# Side-chain swaps in a minibinder against shikimate kinase

The starting design is a 74-residue minibinder whose two helices and connecting loop lie against shikimate kinase from Alphaproteobacteria.

Target sequence: MTFYKVPKTIALVGMMGVGKTSIGRLLAKRLGLTFKDSDHEVEAAANCTVADIFAWYGEKAFRDTERLVIKRLADEPPHVLSTGVEVFINPDSREIIKKKCISVWLYASLETIYPRVARRSHRPQLEHGDKHEILEDLMKQYYPIYEQADIRVDCDHQPAETTVDRIILEIEKIFLLKSGT

Starting design: MSREEAKERRIRRLRAALALLEAEYAELARREREHRARNPDLDAETEFLQDEAVLVRIEYRRITRALREVMAAS

A model of the two together, with the target as the first chain:
């Protein structure tokens, strides 16, 4: 039996469609940590859904609330945190996560992500074109930023359990290296 | 067709696209609320609807920027 002490929150970053919530819940269970989701915490703070925040107060209000929530969560006892797609993209939130958390980029290819988010289109004339192009552009813009995470784990062609095993292995490397040096 | 007429046509097209995205976003929000009322835990369907809403917000932001640029070019 291997004993691990996780001294920092583990923040999961990455694109939509990679399964951050599924992976995060399983990871939290295996490490004996609380699981939290940044969008859910924003909703709790605002007492309305993320969709309502955007509709009623706009994007700036959402991003300001999100930044404050990230700051609060980073100061709480260690947990597993699933972050919204643009949390790590925002420089202020990114710097908080880099300073106070173990950041894990859940990498997936466009071929993995696209079917998961486009599976059931309600606009037949736009089923593949606009979403595929948007995702491709986002990956070109966001992946260089996600590379700043402490750890990258590739999610392609494997179940969530395997991804969690790989995350734990990478975290063990960081802690063992710091402990043994 | 004059340059002014082409600009006005593009503005109308961009505004129409924003209206369509607003309607799509409202529908995704409605579906999410209905699903979460029956399934309060975050599940795969909730995550899917939330992911779709993120894509709509991103497209909305891109078209809003394009509209602002067209209007500033006058």
């Amino acid at each position: 039996m291997t004993f691990y002490k996780v001294p920092k929150t583990i923040a999961l970053v990455g694109m939509m469609g990679v399964g951050k919530t599924s992976i995060g819940r399983l990871l939290a269970k295996r490490l004996g940590l609380t699981f939290k989701d940044s969008d859910h915490e924003v909703e709790a703070a605002a007492n309305c859904t993320v969709a309502d925040i955007f509709a009623w107060y706009g994007e700036k209000a959402f991003r300001d609330t999100e930044r404050l929530v990230i700051k609060r969560l980073a100061d709480e006892p260690p947990h597993v945190l699933s972050t919204g797609v643009e949390v790590f993209i925002n420089p202020d939130s990114r710097e908080i996560i880099k300073k106070k958390c173990i950041s894990v980029w859940l990498y997936a290819s466009l071929e993995t992500i696209y079917p998961r988010v486009a599976r059931r289109s309600h606009r037949p004339q736009l089923e593949h074109g606009d979403k595929h192009e948007i995702l491709e552009d986002l990956m070109k813009q966001y992946y260089p930023i996600y590379e700043q995470a402490d750890i990258r784990v590739d999610c392609d062609h494997q179940p969530a359990e395997t991804t969690v095993d790989r995350i734990i292995l990478e975290i063990e490397k960081i802690f063992l290296l710091k402990s043994g040096t | 067709m004059s340059r002014e007429e082409a600009k006005e046509r593009r503005i109308r097209r961009l505004r129409a696209a924003l209206a369509l995205l607003e309607a799509e976003y409202a529908e995704l929000a409605r579906r999410e609320r209905e699903h979460r009322a029956r399934n309060p835990d975050l599940d795969a369907e909730t995550e899917f609807l939330q992911d779709e809403a993120v894509l709509v917000r991103i497209e909305y932001r891109r078209i809003t920027r394009a509209l602002r640029e067209v209007m500033a070019a006058s």

The binder's first helix sets Tyr25 against the target's Ala51 and Phe54. Its second helix covers the target's Met16, Val117 and Leu138 amid several salt bridges. All structures and binding effects described here come from computation, not experiment. Each mutant is built on the running best and compared with it, and swaps always refer to binder positions.

## The second helix near the target's Glu59 and Glu86

With R61E, the modelled interface deteriorates. The binder's Arg61 forms salt bridges with the target's Glu59 and Glu86, whereas glutamate puts a negative charge beside both. Attraction probably becomes repulsion, and the swap is dropped.

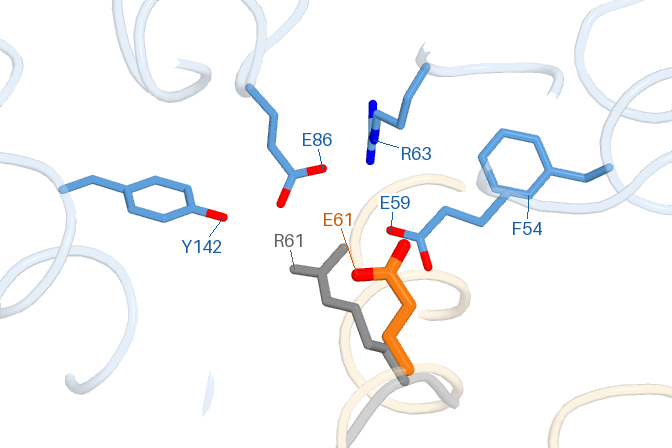
R61E near the target's Glu59 and Glu86, with the old side chain gray, the new one orange and target residues blue. In every panel, a dashed line is a polar contact in that particular model; only those that persist from model to model count as bonds in the text.

R57F+R62I is expected to reduce affinity greatly and is discarded. In the second helix, Phe57 keeps the arginine's contact with the target's Phe54 and also reaches its Glu59. Ile62 rests against the target's His128 but cannot reproduce the salt bridge to Asp137. Losing that bridge may be costly, although the pair does not separate the two effects.

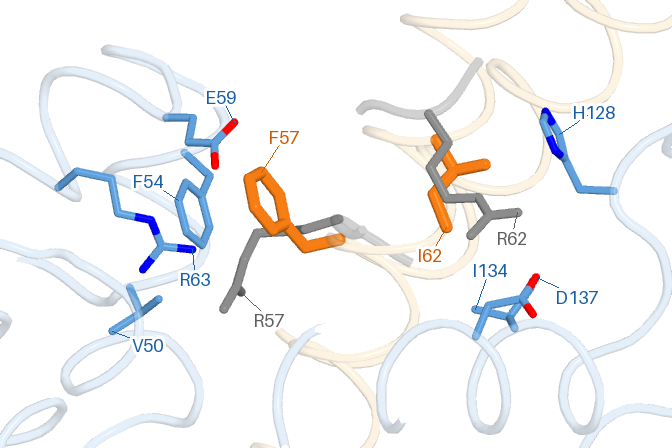
R57F+R62I, shown with the target's Phe54, Glu59, His128 and Asp137.

## The target's Ala51 and Met16 patches

Y25V, in the first helix, is inferior by the score and is not kept. Valine touches the target's Ala51 and Phe54 just as tyrosine does, so the contacts alone do not explain the decline.

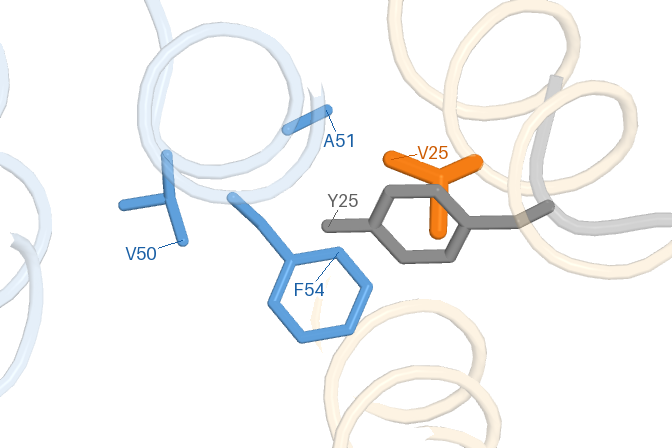
Y25V beside the target's Ala51 and Phe54.

Under D51V, the modelled interaction gets weaker. Asp51, in the binder's second helix, lies against the target's Met16 and hydrogen-bonds to the Gly17 backbone. Valine gives up both for Val117, and the binder's Leu55 also leaves Met16. A polar side chain may better suit this exposed backbone, so aspartate stays.

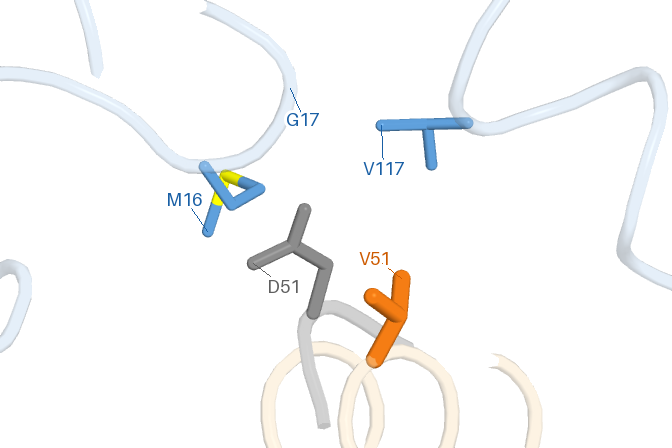
D51V with the target's Met16, Gly17 and Val117.

Combining Y25V+D51F makes the modelled interface deteriorate sharply. The binder's Val25 now meets the target's Phe54 and Ala55, while Phe51 covers Met16 and Gly17 without the hydrogen bond. The binder shifts, losing its salt bridge to the target's Arg120. Since Y25V alone costs less, the bulky ring probably adds to the damage, and the pair is rejected.

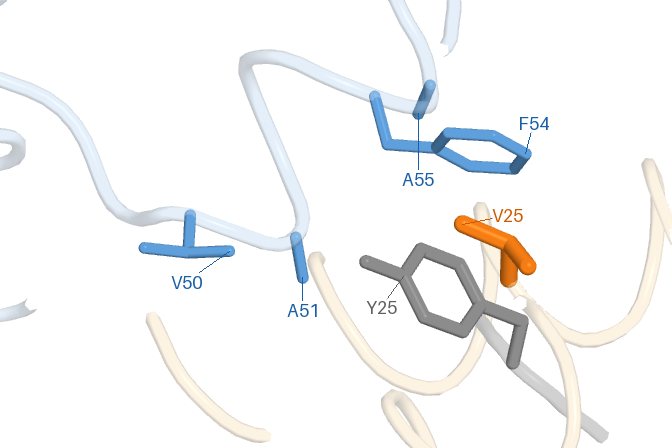
Y25V with the target's Ala51, Phe54 and Ala55.

## Polar contacts across both helices

E52L leaves predicted affinity about the same. This second-helix position trades a salt bridge with the target's Lys131 for nonpolar contact with Val117. The two may be of similar value, and the running best retains glutamate.

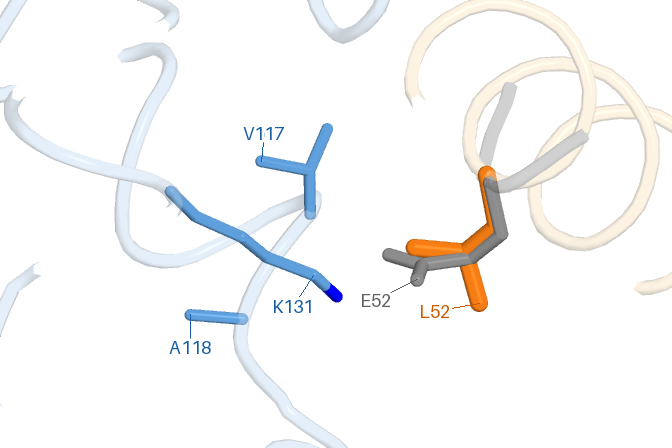
E52L near the target's Val117 and Lys131.

For E32P+R57K, the modelled interaction weakens. Pro32 removes a binder charge near the target's Glu43 and touches Thr49, while Lys57 stays on the target's Phe54 and pairs with Glu86. Against these apparent gains, contacts with the target's Met16, Gly17 and Val117 are lost. Proline may disturb the first helix, but neither swap is isolated and neither is kept.

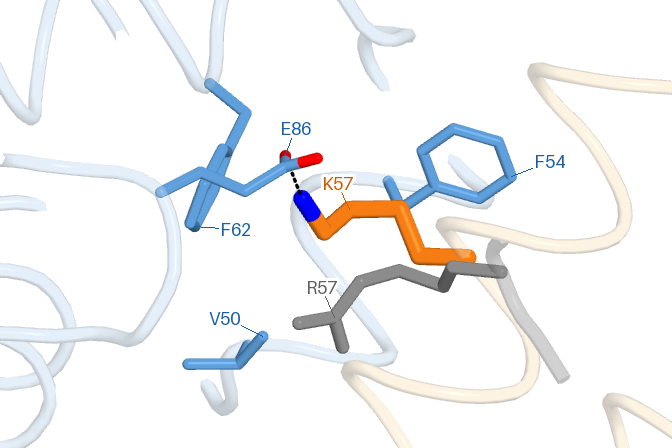
R57K with the target's Phe54 and Glu86.

The conservative swap E47D is expected to reduce affinity and is set aside. Glu47, in the second helix, only grazes the target from Gly19 to Ser22, and the shorter aspartate brushes just Thr21. Such faint contacts explain little, though reach or aspartate's lower helix propensity could matter.

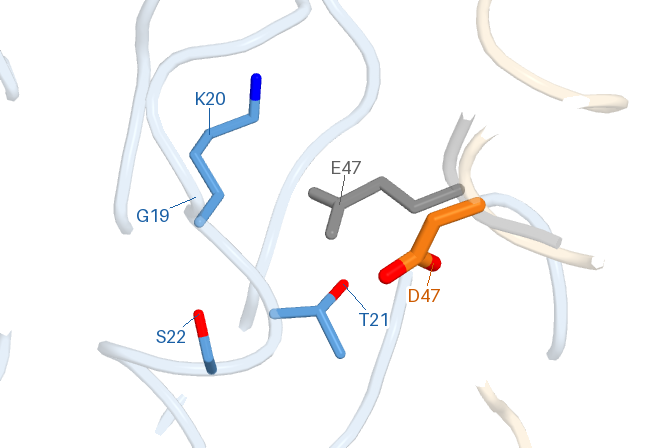
E47D beside the target's Gly19, Lys20, Thr21 and Ser22.

Y25L+D51A proves inferior by the score. The binder's Leu25 preserves contact with the target's Ala51 and Phe54, and its Ala51 touches Met16 and Val117 but lacks the bond to Gly17. The binder moves, breaking salt bridges with the target's Glu43 and Arg120 while gaining one with Arg119. Either swap could be responsible, and both are dropped.

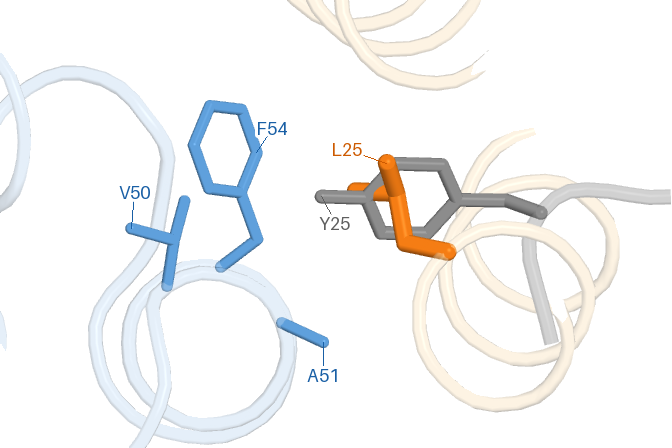
Y25L against the target's Ala51 and Phe54.

With E32Y+E59Q, the modelled interface holds roughly level. The binder's Tyr32 replaces a like-charge approach to the target's Glu43 with a hydrogen bond, and also touches Thr49. Its Gln59 stays on the target's Ile134 and bonds to His128. The binder's Leu55 loses the target's Leu135, perhaps offsetting these gains, and the running best stands.

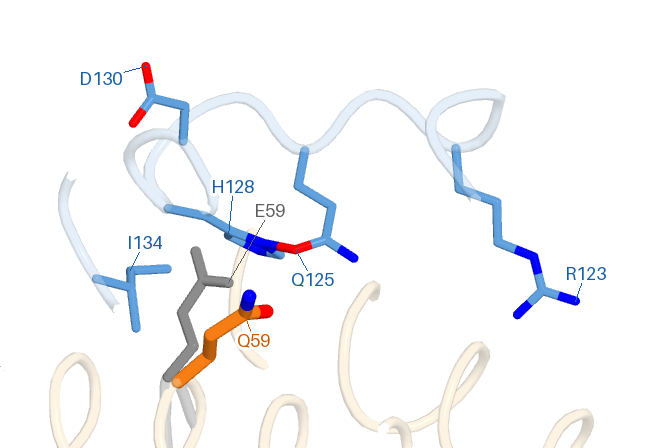
E59Q with the target's His128 and Ile134.

E45W makes the modelled interaction weaker. Glu45, early in the second helix, pairs with the target's Arg120, whereas tryptophan finds no stable partner. A large ring seems a poor substitute at this charged edge, and the starting design remains the running best.

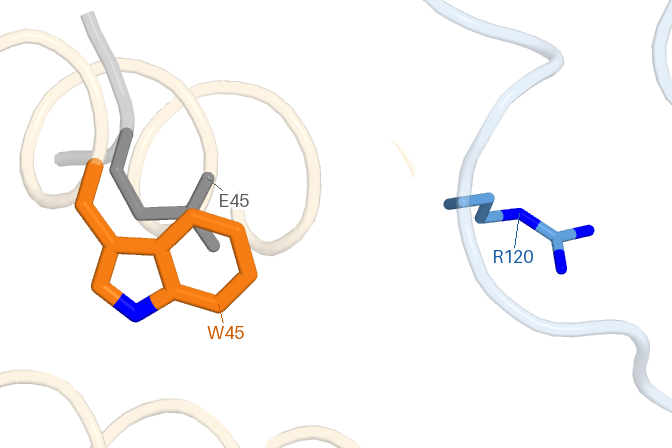
E45W and the target's Arg120.

## The target's Ala51–Phe54 helix and arginine edge

A17S+Y25N is expected to enhance affinity and becomes the running best. In the first helix, neither alanine nor serine at 17 makes lasting target contact. Asn25 gives up the target's Phe54 but still touches Ala51 and hydrogen-bonds to its backbone, which valine and leucine side chains cannot do. The binder settles differently, its Gln50 bonding to the target's Glu43 while links to Gly17, Val117 and Arg120 disappear. The asparagine bond is a plausible cause, but the gain belongs to the pair.

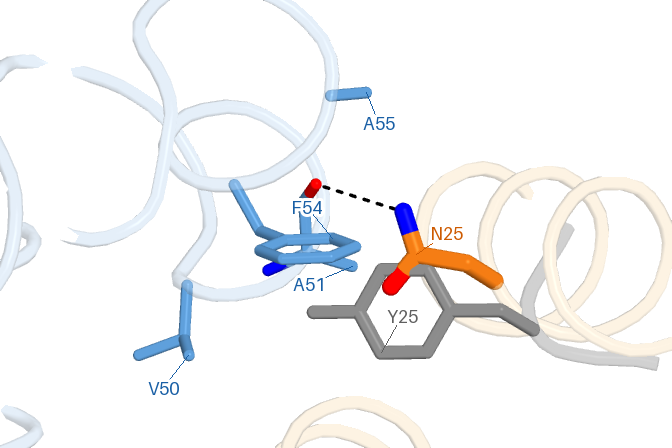
Y25N with the target's Ala51, Phe54 and Ala55.

On this background, F48Y is neither superior nor inferior by the score. Both rings rest on the target's Arg119 from the second helix, so the added hydroxyl appears to offer little. Phenylalanine stays.

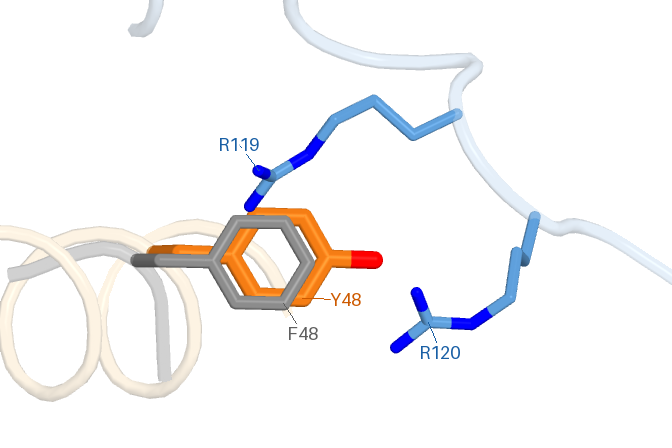
F48Y near the target's Arg119 and Arg120.

With R57F alone, the modelled interface improves, and the swap is carried forward. The binder's Arg57 here touches the target's Phe54, Glu59 and Phe62 and pairs with Glu86, but also sits close to the positive Arg63. Phenylalanine keeps the Phe54 and Glu59 contacts, and the binder's Glu45 regains the target's Arg120. Aromatic packing and relief from repulsion may outweigh the lost Glu86 bridge. This casts suspicion on R62I in the earlier pair, although the background differs.

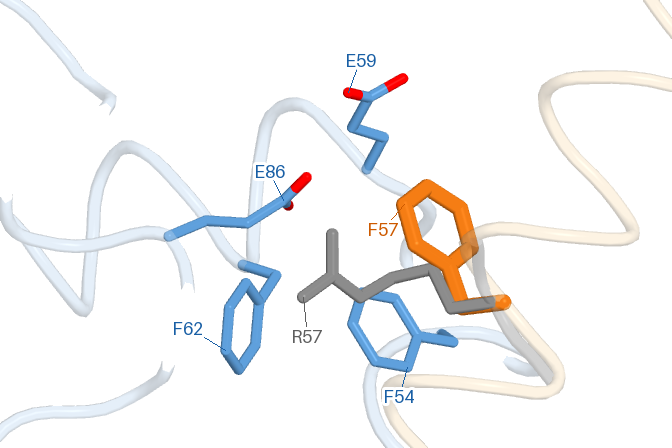
R57F with the target's Phe54, Glu59, Phe62 and Glu86.

F48Y+Q50Y is expected to reduce affinity and is not adopted. In the second helix, the ring at 48 moves from the target's Arg120 to Arg119. Tyr50 keeps glutamine's hydrogen bond to the target's Glu43 and spreads onto Asp39, His40 and Val50. The broader contact does not explain the decline, though burying acidic groups could carry a cost.

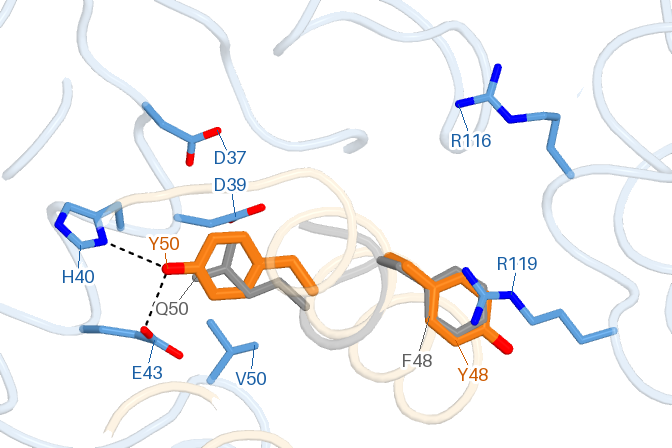
F48Y+Q50Y with the target's Asp39, His40, Glu43, Val50 and Arg119.

Applied singly to the same running best, F48Y leaves the modelled interaction essentially unchanged and is not retained. Tyrosine lies on the target's Arg120 as phenylalanine does, while the binder's Arg61 loses a hydrogen bond to the target's Tyr142. This neutrality points to Q50Y, alone or in combination, as the source of the preceding decline.

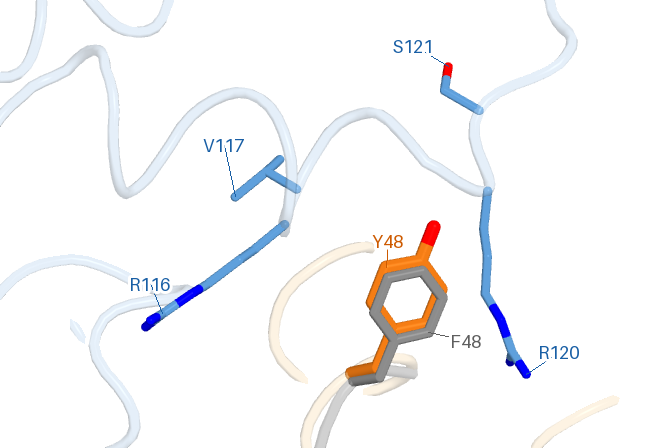
F48Y beside the target's Val117 and Arg120.

## What the target asks of a binder

The best design overall carries A17S+Y25N+R57F. It is superior to the start by the score, and its interface is predicted with confidence.

Final design: MSREEAKERRIRRLRASLALLEAENAELARREREHRARNPDLDAETEFLQDEAVLVFIEYRRITRALREVMAAS

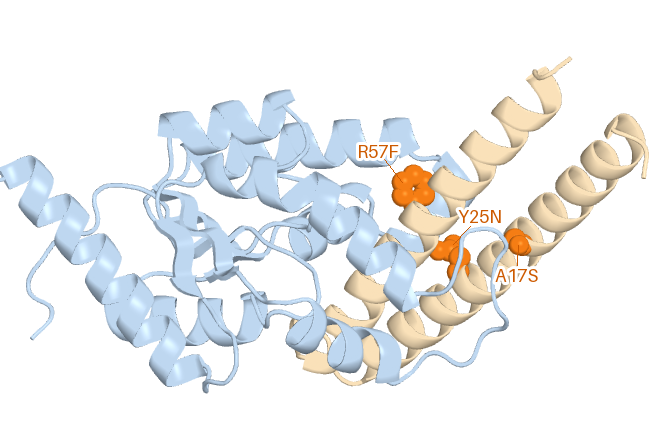
The final complex, with the target pale blue, the binder pale orange and side chains that differ from the start as orange spheres.

The predictions favor a positive side chain at binder position 61, facing the target's Glu59 and Glu86, and probably another at 62, facing Asp137. They favor phenylalanine at 57 against the target's Phe54, and asparagine at 25 bonding to the Ala51 backbone, both in a design that also has Ser17. The binder's Leu55 and Ile58 supply nonpolar contact with the target's Met16 and Leu138, although neither was varied.

Polar side chains appear preferable elsewhere on the binder: glutamate at 45 and 47, glutamine at 50 and aspartate at 51. Position 48 accepts phenylalanine or tyrosine, and 52 accepts glutamate or leucine. The models argue against negative charge at 61, tryptophan at 45, aspartate at 47, valine at 25 and nonpolar side chains at 51. Tyrosine at 50 and proline at 32 are also suspect, though each appears only in a pair.